Client: The target is the STAS domain-containing protein from Enhygromyxa salina: MSAPIRARPLARRTQMMARGPGWRLVEGEADSWHVALRREVDDPVRTWAHLLRTIRSIATTHRLRPILIDLRDAQRLSGAAAQAAGLLLAEFEQRGLRICTIVGPDLIHAARLQHLISFHAPTCGGSFLTEDDGIEWIRTGPPPVAAPLRPRHGGLSVAPPRV

The starting minibinder is: SLAANAANYTPEQKAEYKKMAEALHEILTKALDAMEKIDDGLKKLAEATGLDEPIDKIRETLQKGFAEVMPPGDAILVDLKLAS

Computed backbone of the complex, before any changes:
């Protein structure tokens, strides 16, 4: 660390920008928006679709910002829920805004997110294990640019070591 | 190989690449769906038999092996480095 470790107190002036079933969209660090999705959500398709509609609605009156989506306690994405998440990813990719996902220990869920990001948001999307890493990527990463799907490196090892 | 020449693709080559990417997306989506079904089945087997610990080890092994063979998102690998 280049400076003393700075423990940010929980949720300063957390201003709620919007909410929906089982989620709240709030202001976060690095001029970002933050939302956490929970396992207890009864209808993940509706949850993802409502989040996208909310973001689009806010975009008509406010400057959009990069977003951090905490999925560490979220249900796995499959079927229509994965399609709805893909639309949100593509929305940020098209707008050139970073969309950051925080993944938990479920490697199948992490692999689904990695796949969805690679297909829908290859430039602007990212997955991280911690909020701090995600925020640092939002703050310091290269400027996102909407781009066509890019070829990928062929790689066999993707096991995420905890380091 | 295809990555090295992407900047010079004709519109026809770009359409071919997009078509291939969409086909790959469908295959990987099906692979993920199958893997989830297998994992859910193992969870149900653990509930039915009470053999949680040995079945959880099997699930962990399958998840790790699956993650290794899925095409990588390089961003995940970069972000999993040692935290300091």
């Amino acid at each position: 660390m280049s400076a003393p470790i700075r423990a940010r107190p929980l949720a300063r002036r957390t201003q709620m920008m919007a909410r929906g079933p089982g989620w709240r969209l709030v202001e976060g660090e690095a001029d970002s928006w933050h939302v956490a999705l929970r396992r207890e959500v009864d209808d993940p398709v509706r949850t993802w679709a409502h989040l996208l509609r909310t973001i689009r609605s806010i975009a008509t009156t406010h400057r959009l910002r990069p977003i951090l989506i905490d999925l560490r306690d979220a249900q796995r994405l499959s079927g229509a829920a994965a399609q709805a998440a893909g639309l949100l990813l593509a929305e940020f990719e098209q707008r050139g805004l970073r969309i950051c996902t925080i993944v938990g220990p479920d490697l199948i869920h992490a692999a689904r997110l990695q796949h969805l990001i690679s297909f829908h948001a290859p430039t602007c999307g990212g997955s991280f294990l911690t909020e701090d890493d995600g925020i640092e990527w939002i703050r310091t990463g290269p400027p996102p640019v909407a781009a066509p799907l890019r070829p990928r490196h062929g790689g066999l090892s993707v096991a995420p070591p905890r380091v | 190989s295809l990555a090295a020449n992407a900047a010079n693709y004709t519109p026809e080559q770009k359409a071919e690449y997009k078509k291939m990417a969409e086909a790959l997306h469908e295959i990987l989506t099906k692979a993920l769906d199958a893997m989830e079904k297998i994992d859910d089945g193992l969870k149900k087997l653990a509930e039915a038999t009470g053999l949680d610990e040995p079945i959880d080890k099997i699930r962990e092994t399958l998840q790790k092996g699956f993650a290794e063979v899925m095409p990588p998102g390089d961003a995940i690998l970069v972000d999993l480095k040692l935290a300091s």

Consultant: All structures and binding effects here are predictions from modelled interfaces, not measurements.

Client: What does tyrosine in place of binder Glu36 do?

Consultant: Glu36, on helix 2, lies against target Arg76 and Ile108 and forms a salt bridge with target Arg112. Predicted affinity decreases sharply. No reliable pose emerges, plausibly because a bulky, neutral ring cannot replace the charge pairing.

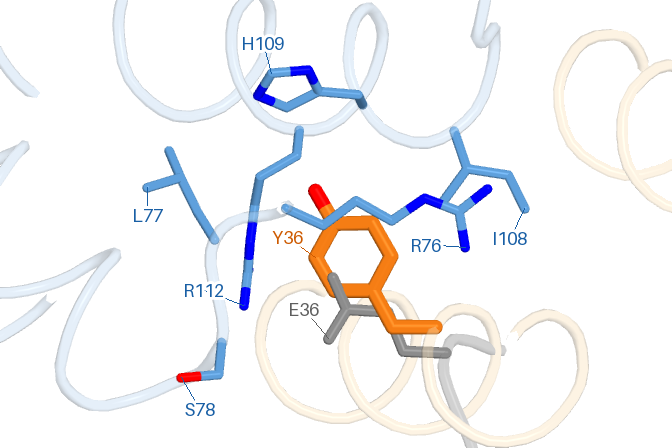
Tyrosine (orange) in place of binder Glu36 (gray), with target residues including Arg76, Ile108 and Arg112 in blue. Here and below, any dashes link polar atoms that lie close in one sampled model; the text counts only contacts that most of the models share.

Client: And methionine in place of Lys64, with tryptophan in place of Ile76?

Consultant: Both sit on binder helix 3, where Lys64 touches target Leu107 and Ile76 has no consistent partner. The pair is predicted to be tolerated, without gain, and is not kept. The pose shifts, but methionine still meets Leu107, suggesting that this contact needs no charge. Tryptophan finds no steady partner.

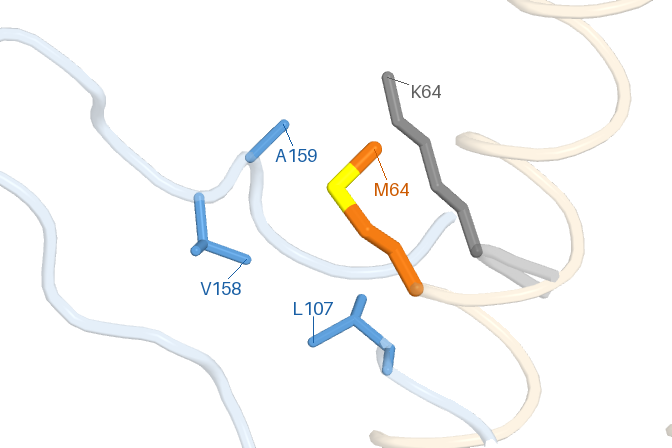
Methionine in place of binder Lys64, with target Leu107.

Client: What about glutamate in place of binder Gln63?

Consultant: This helix 3 glutamine rests on target Leu107 and Ile108. The substitution is predicted to impair binding. The binder's placement becomes uncertain; a charge may be costly beside those hydrophobic side chains.

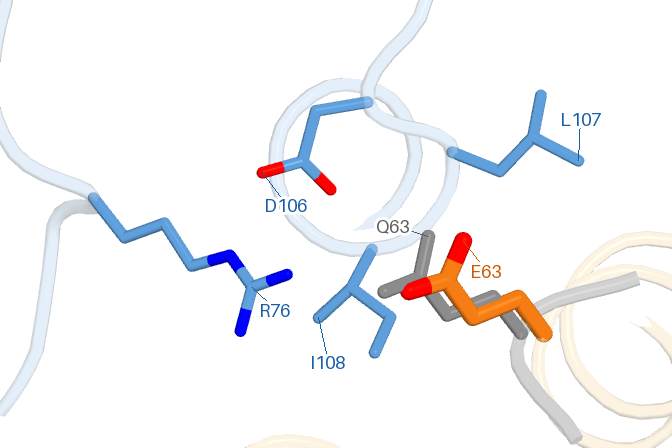
Glutamate in place of binder Gln63, with target Asp106, Leu107 and Ile108.

Client: Proline in place of binder Lys64, the residue against target Leu107?

Consultant: That is predicted to be harmful, and leaves no dependable pose. Since methionine is tolerated here, the likely problem is the backbone: proline lacks the amide hydrogen that a helix uses for hydrogen bonding.

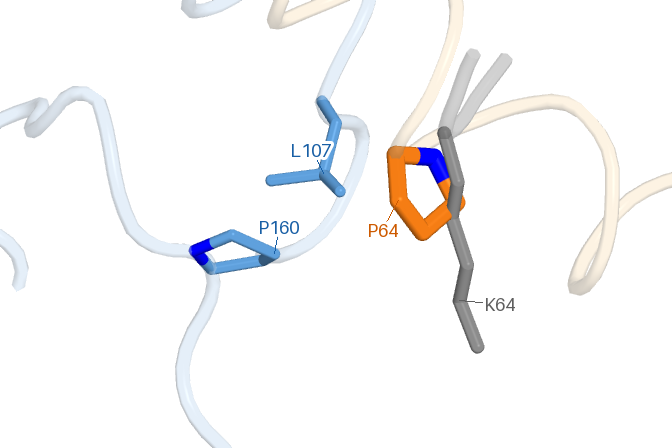
Proline in place of binder Lys64, with target Leu107 and Pro160.

Client: How does glutamine in place of binder Ile76 fare?

Consultant: The isoleucine makes no lasting target contact, and replacing it is predicted to be harmless. Glutamine makes none either, though the binder shifts and its Ala67 meets target Leu107. The starting sequence remains the working design.

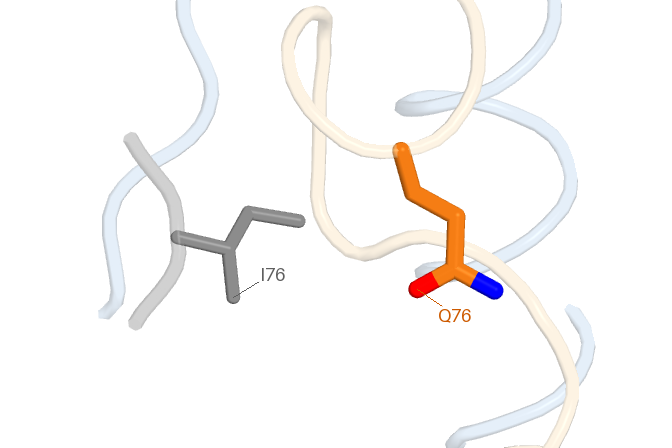
Glutamine in place of binder Ile76, with the old binder overlaid on the new pose.

Client: And lysine in place of its neighbour, Leu77?

Consultant: This leucine also lacks a steady target partner. Predicted affinity is essentially unchanged, so leucine stays. Lysine reaches target Pro122 in a shifted pose, but that contact apparently adds little.

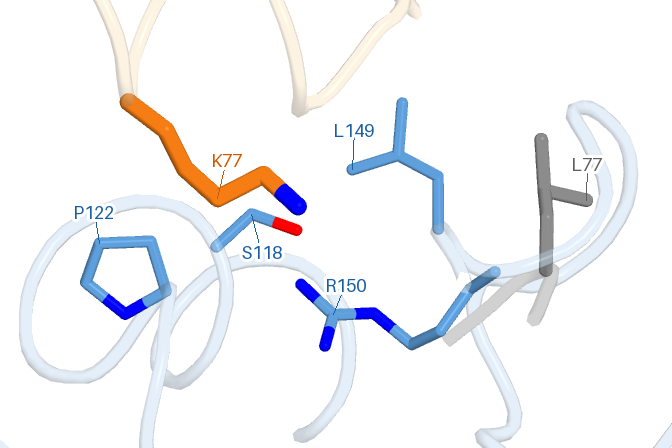
Lysine in place of binder Leu77, overlaid in the new pose, with target Ser118 and Pro122.

Client: What of methionine in place of Glu36, plus valine in place of Leu82?

Consultant: Binder Glu36 pairs with target Arg112, while Leu82, on binder helix 3, has no regular contact. This variant is predicted to be damaging, and cannot be placed reliably. Valine's share is unknown, but both variants that remove Glu36 do poorly, which suggests its charge matters.

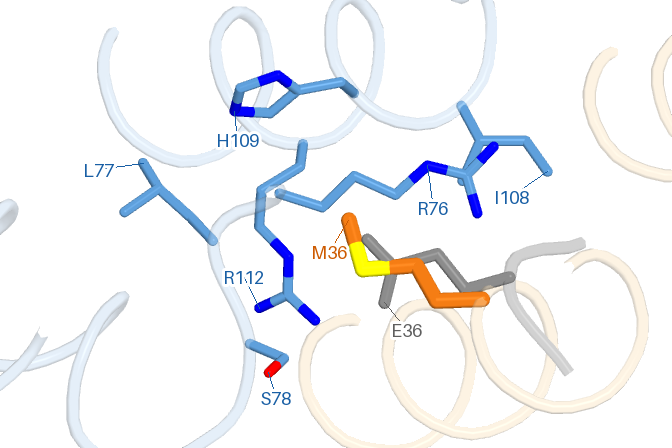
Methionine in place of binder Glu36, with target Arg76, Ile108 and Arg112.

Client: What happens with tryptophan in place of binder Leu32?

Consultant: Leu32, on helix 2, nestles against target Ala111, Arg112 and His115. The substitution is predicted to impair binding severely. No convincing pose remains, probably because the double ring is too large for that space.

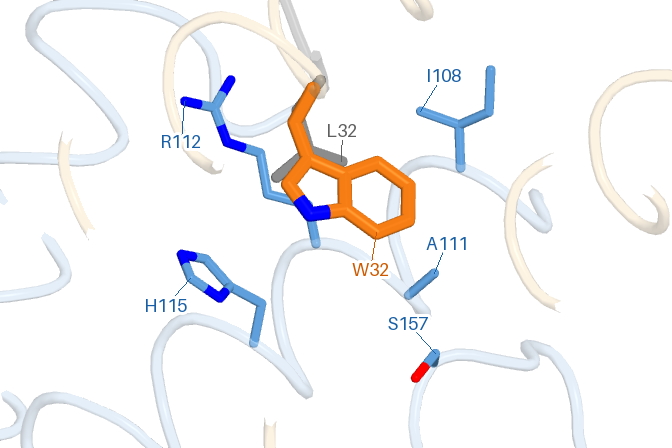
Tryptophan in place of binder Leu32, with target Ala111, Arg112 and His115.

Client: And glutamate in place of that same Leu32?

Consultant: Predicted affinity decreases steeply, again without a trustworthy pose. Despite target Arg112 nearby, burying a carboxylate is probably costly. Together, these variants suggest that the site needs both hydrophobicity and moderate size.

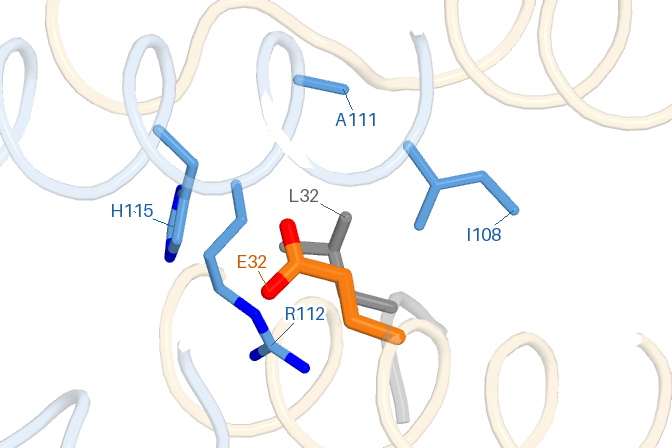
Glutamate in place of binder Leu32, overlaid on the earlier pose, with target Ala111, Arg112 and His115.

Client: How about serine in place of Gln63, with asparagine in place of Asp74?

Consultant: On binder helix 3, Gln63 contacts target Leu107 and Ile108, and Asp74 only grazes target Arg152. The pair is predicted to improve binding and becomes the working design. Serine keeps the Leu107 contact, asparagine brushes target Ser118 and Phe119, and binder Phe66 settles onto target Ala111. A smaller side chain and a lost charge may let the helix sit better, though this variant cannot separate their effects.

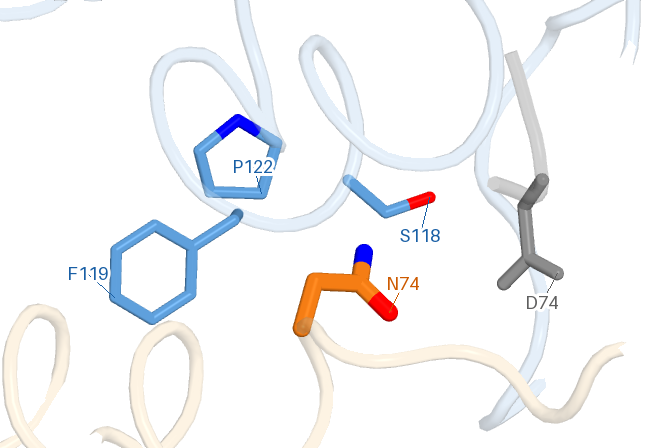
Asparagine in place of binder Asp74, overlaid in the new pose, with target Ser118, Phe119 and Pro122.

Client: What follows from proline in place of Glu68 and glutamine in place of Leu77?

Consultant: Neither of these binder helix 3 residues steadily engages the target. The combination is predicted to be very harmful, and its pose is unresolved. Lost contacts do not explain this; proline may distort the helix, although glutamine could contribute.

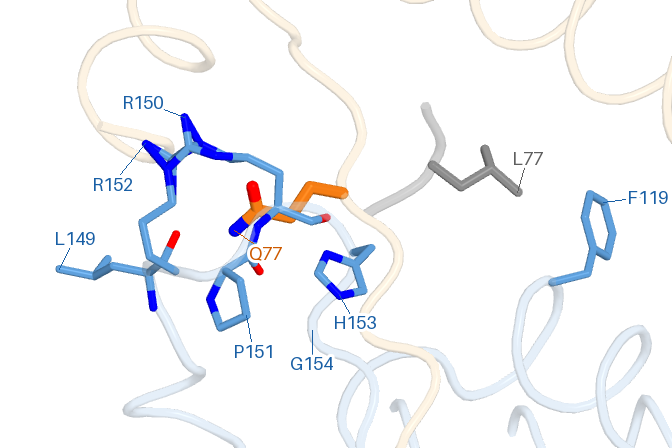
Glutamine in place of binder Leu77, overlaid on the earlier pose, with target Phe119 and Leu149 through Gly154.

Client: Methionine in place of His25, together with glutamate in place of Asn74?

Consultant: His25, on binder helix 2, hydrogen-bonds to target His115 and leans on it and Phe119. Binder Asn74 skims target Ser118 and Phe119. Predicted affinity decreases greatly, with no credible pose. Losing the hydrogen bond, restoring a negative charge at position 74, or both could be responsible.

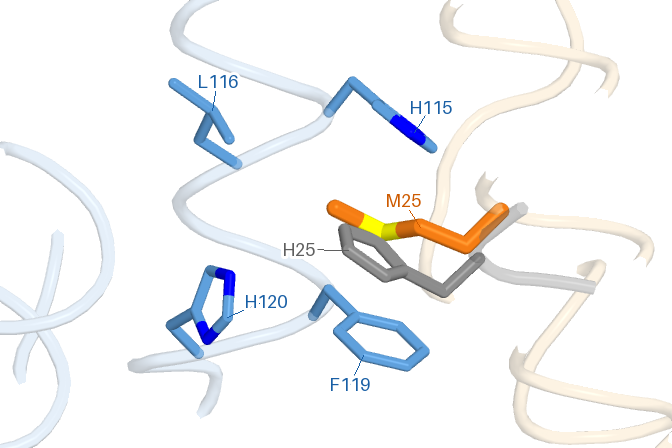
Methionine in place of binder His25, with target His115 and Phe119.

Client: And glutamate in place of binder Ile76?

Consultant: Ile76 still has no stable target contact. Glutamate is predicted to be tolerated, but is not carried forward. The pose moves without giving it a partner, which may explain why aromatic, polar and charged residues all pass here.

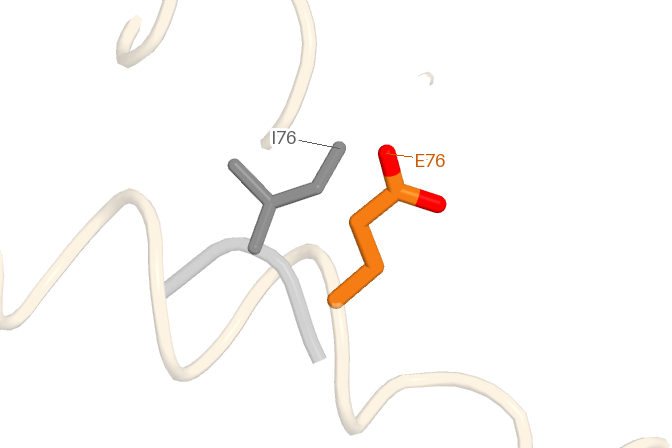
Glutamate in place of binder Ile76, with no target residue close enough to show.

Client: What about serine in place of Thr29, with glutamine back in place of Ser63?

Consultant: Thr29, on binder helix 2, lightly touches target Arg112 and His115; binder Ser63 sits against target Leu107. The variant is predicted to be damaging. Ser29 keeps the faint contacts, while Gln63 touches target Leu107 and Ile108 and hydrogen-bonds to the Leu107 backbone. However, the pose shifts and binder Phe66 leaves target Ala111. That packing may outweigh the new bond, though an effect of Ser29 cannot be excluded.

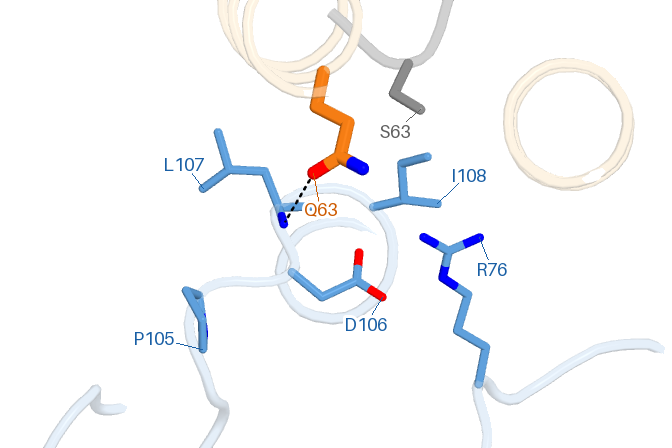
Glutamine in place of binder Ser63, with target Leu107 and Ile108.

Client: What does tyrosine in place of binder Asn74 do?

Consultant: Asn74 makes only glancing contact with target Ser118 and Phe119. Predicted affinity increases greatly, and this becomes the working design. Tyrosine lies against target Ala111, Gln114 and His115 and hydrogen-bonds to the Ala111 backbone. As the pose adjusts, binder Ala67 meets target Leu107, and binder Leu77 and Val78 meet target Ser118. The ring, with its polar tip, probably anchors helix 3 along the target's helix.

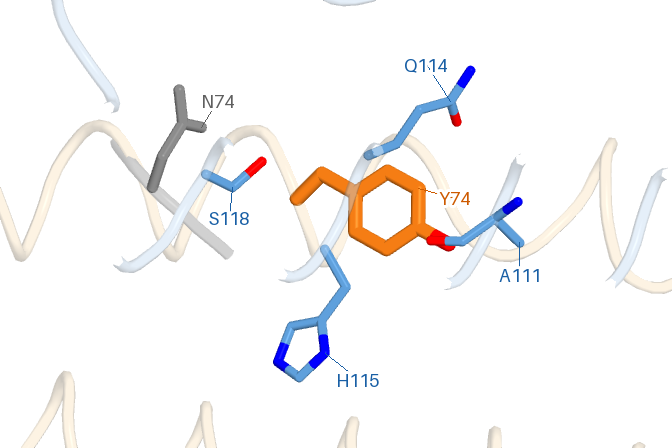
Tyrosine in place of binder Asn74, overlaid in the new pose, with target Ala111, Gln114, His115 and Ser118.

Client: And lysine in place of Leu51, with asparagine in place of Tyr74?

Consultant: Leu51 occupies a binder loop with no steady target partner, while Tyr74 holds the contacts just described. This is predicted to impair binding strongly. Lysine stays unengaged, and asparagine touches only target Ser118. In the altered pose, binder Ala67 loses target Leu107, and binder Leu77 loses target Ser118 and Phe119. Removing the ring is the likely cause.

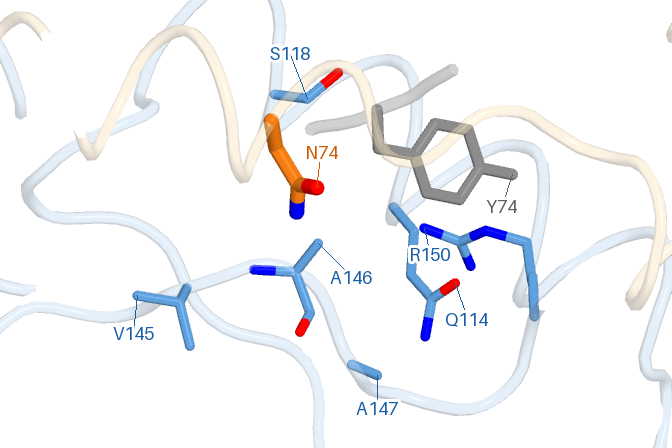
Asparagine in place of binder Tyr74, overlaid in the new pose, with target Gln114 and Ser118.

Client: How does threonine in place of binder Pro71 fare?

Consultant: Pro71, in helix 3, has no persistent target contact. The substitution is predicted to be harmless, but brings no gain and is not kept. Threonine finds no partner either, and binder Ala67 loses target Leu107, apparently a minor contact.

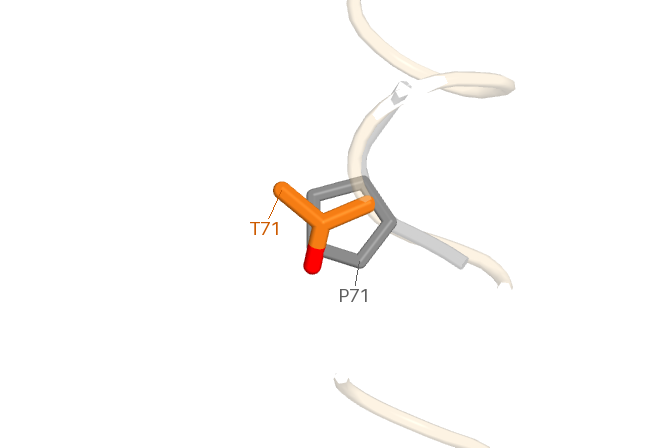
Threonine in place of binder Pro71, with no target residue close enough to show.

Client: What about lysine in place of Leu51 combined with threonine in place of Pro71?

Consultant: Neither original binder residue holds onto the target, and predicted affinity stays about level. The replacements remain unengaged, and binder Ala67 again parts from target Leu107. Tolerance of Lys51 here supports blaming the earlier drop on the loss of Tyr74. The working design stands.

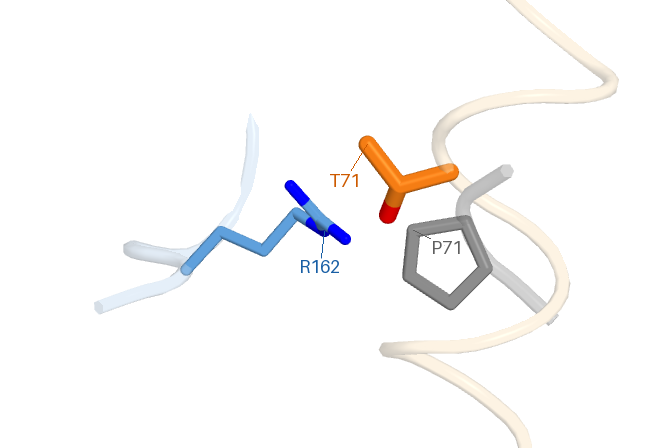
Threonine in place of binder Pro71, with target Arg162.

Client: Which design comes out best overall?

Consultant: The one with serine in place of Gln63 and tyrosine in place of Asp74. Its interface is modelled with confidence, and it is predicted to bind far better than the start: SLAANAANYTPEQKAEYKKMAEALHEILTKALDAMEKIDDGLKKLAEATGLDEPIDKIRETLSKGFAEVMPPGYAILVDLKLAS

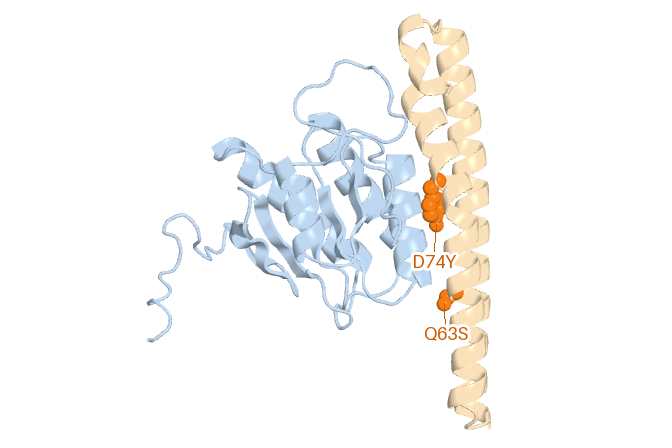
The final complex, with the target pale blue, the binder pale orange and side chains that differ from the start as orange spheres.

Client: So what does this target want from a binder?

Consultant: The predictions favor two binder helices covering the target's helical surface from Leu107 to Phe119. On helix 2, they favor acidic side chains facing the arginines: binder Asp33 and Glu36 pair with target Arg112, and binder Asp39 and Asp40 with target Arg76, though only Glu36 is varied here. Binder position 32 suits a medium-sized hydrophobic residue such as leucine, and binder His25 offers a hydrogen-bonding ring to target His115.

On helix 3, the clearest preference is tyrosine at 74, which combines broad packing with a bond to the target's Ala111 backbone. A small residue at 63 seems to let binder Phe66 reach the target, though that evidence comes from paired substitutions. Binder Leu77, Val78, Lys81 and Leu82 extend the interface over target Ser118, Phe119 and Pro122, while binder positions 51, 71 and 76 accept the replacements tried.

The predictions argue against removing the acid at binder position 36, putting great bulk or a negative charge at 32, placing glutamate at 63, giving up Tyr74, and introducing proline at 64 or, less certainly, at 68.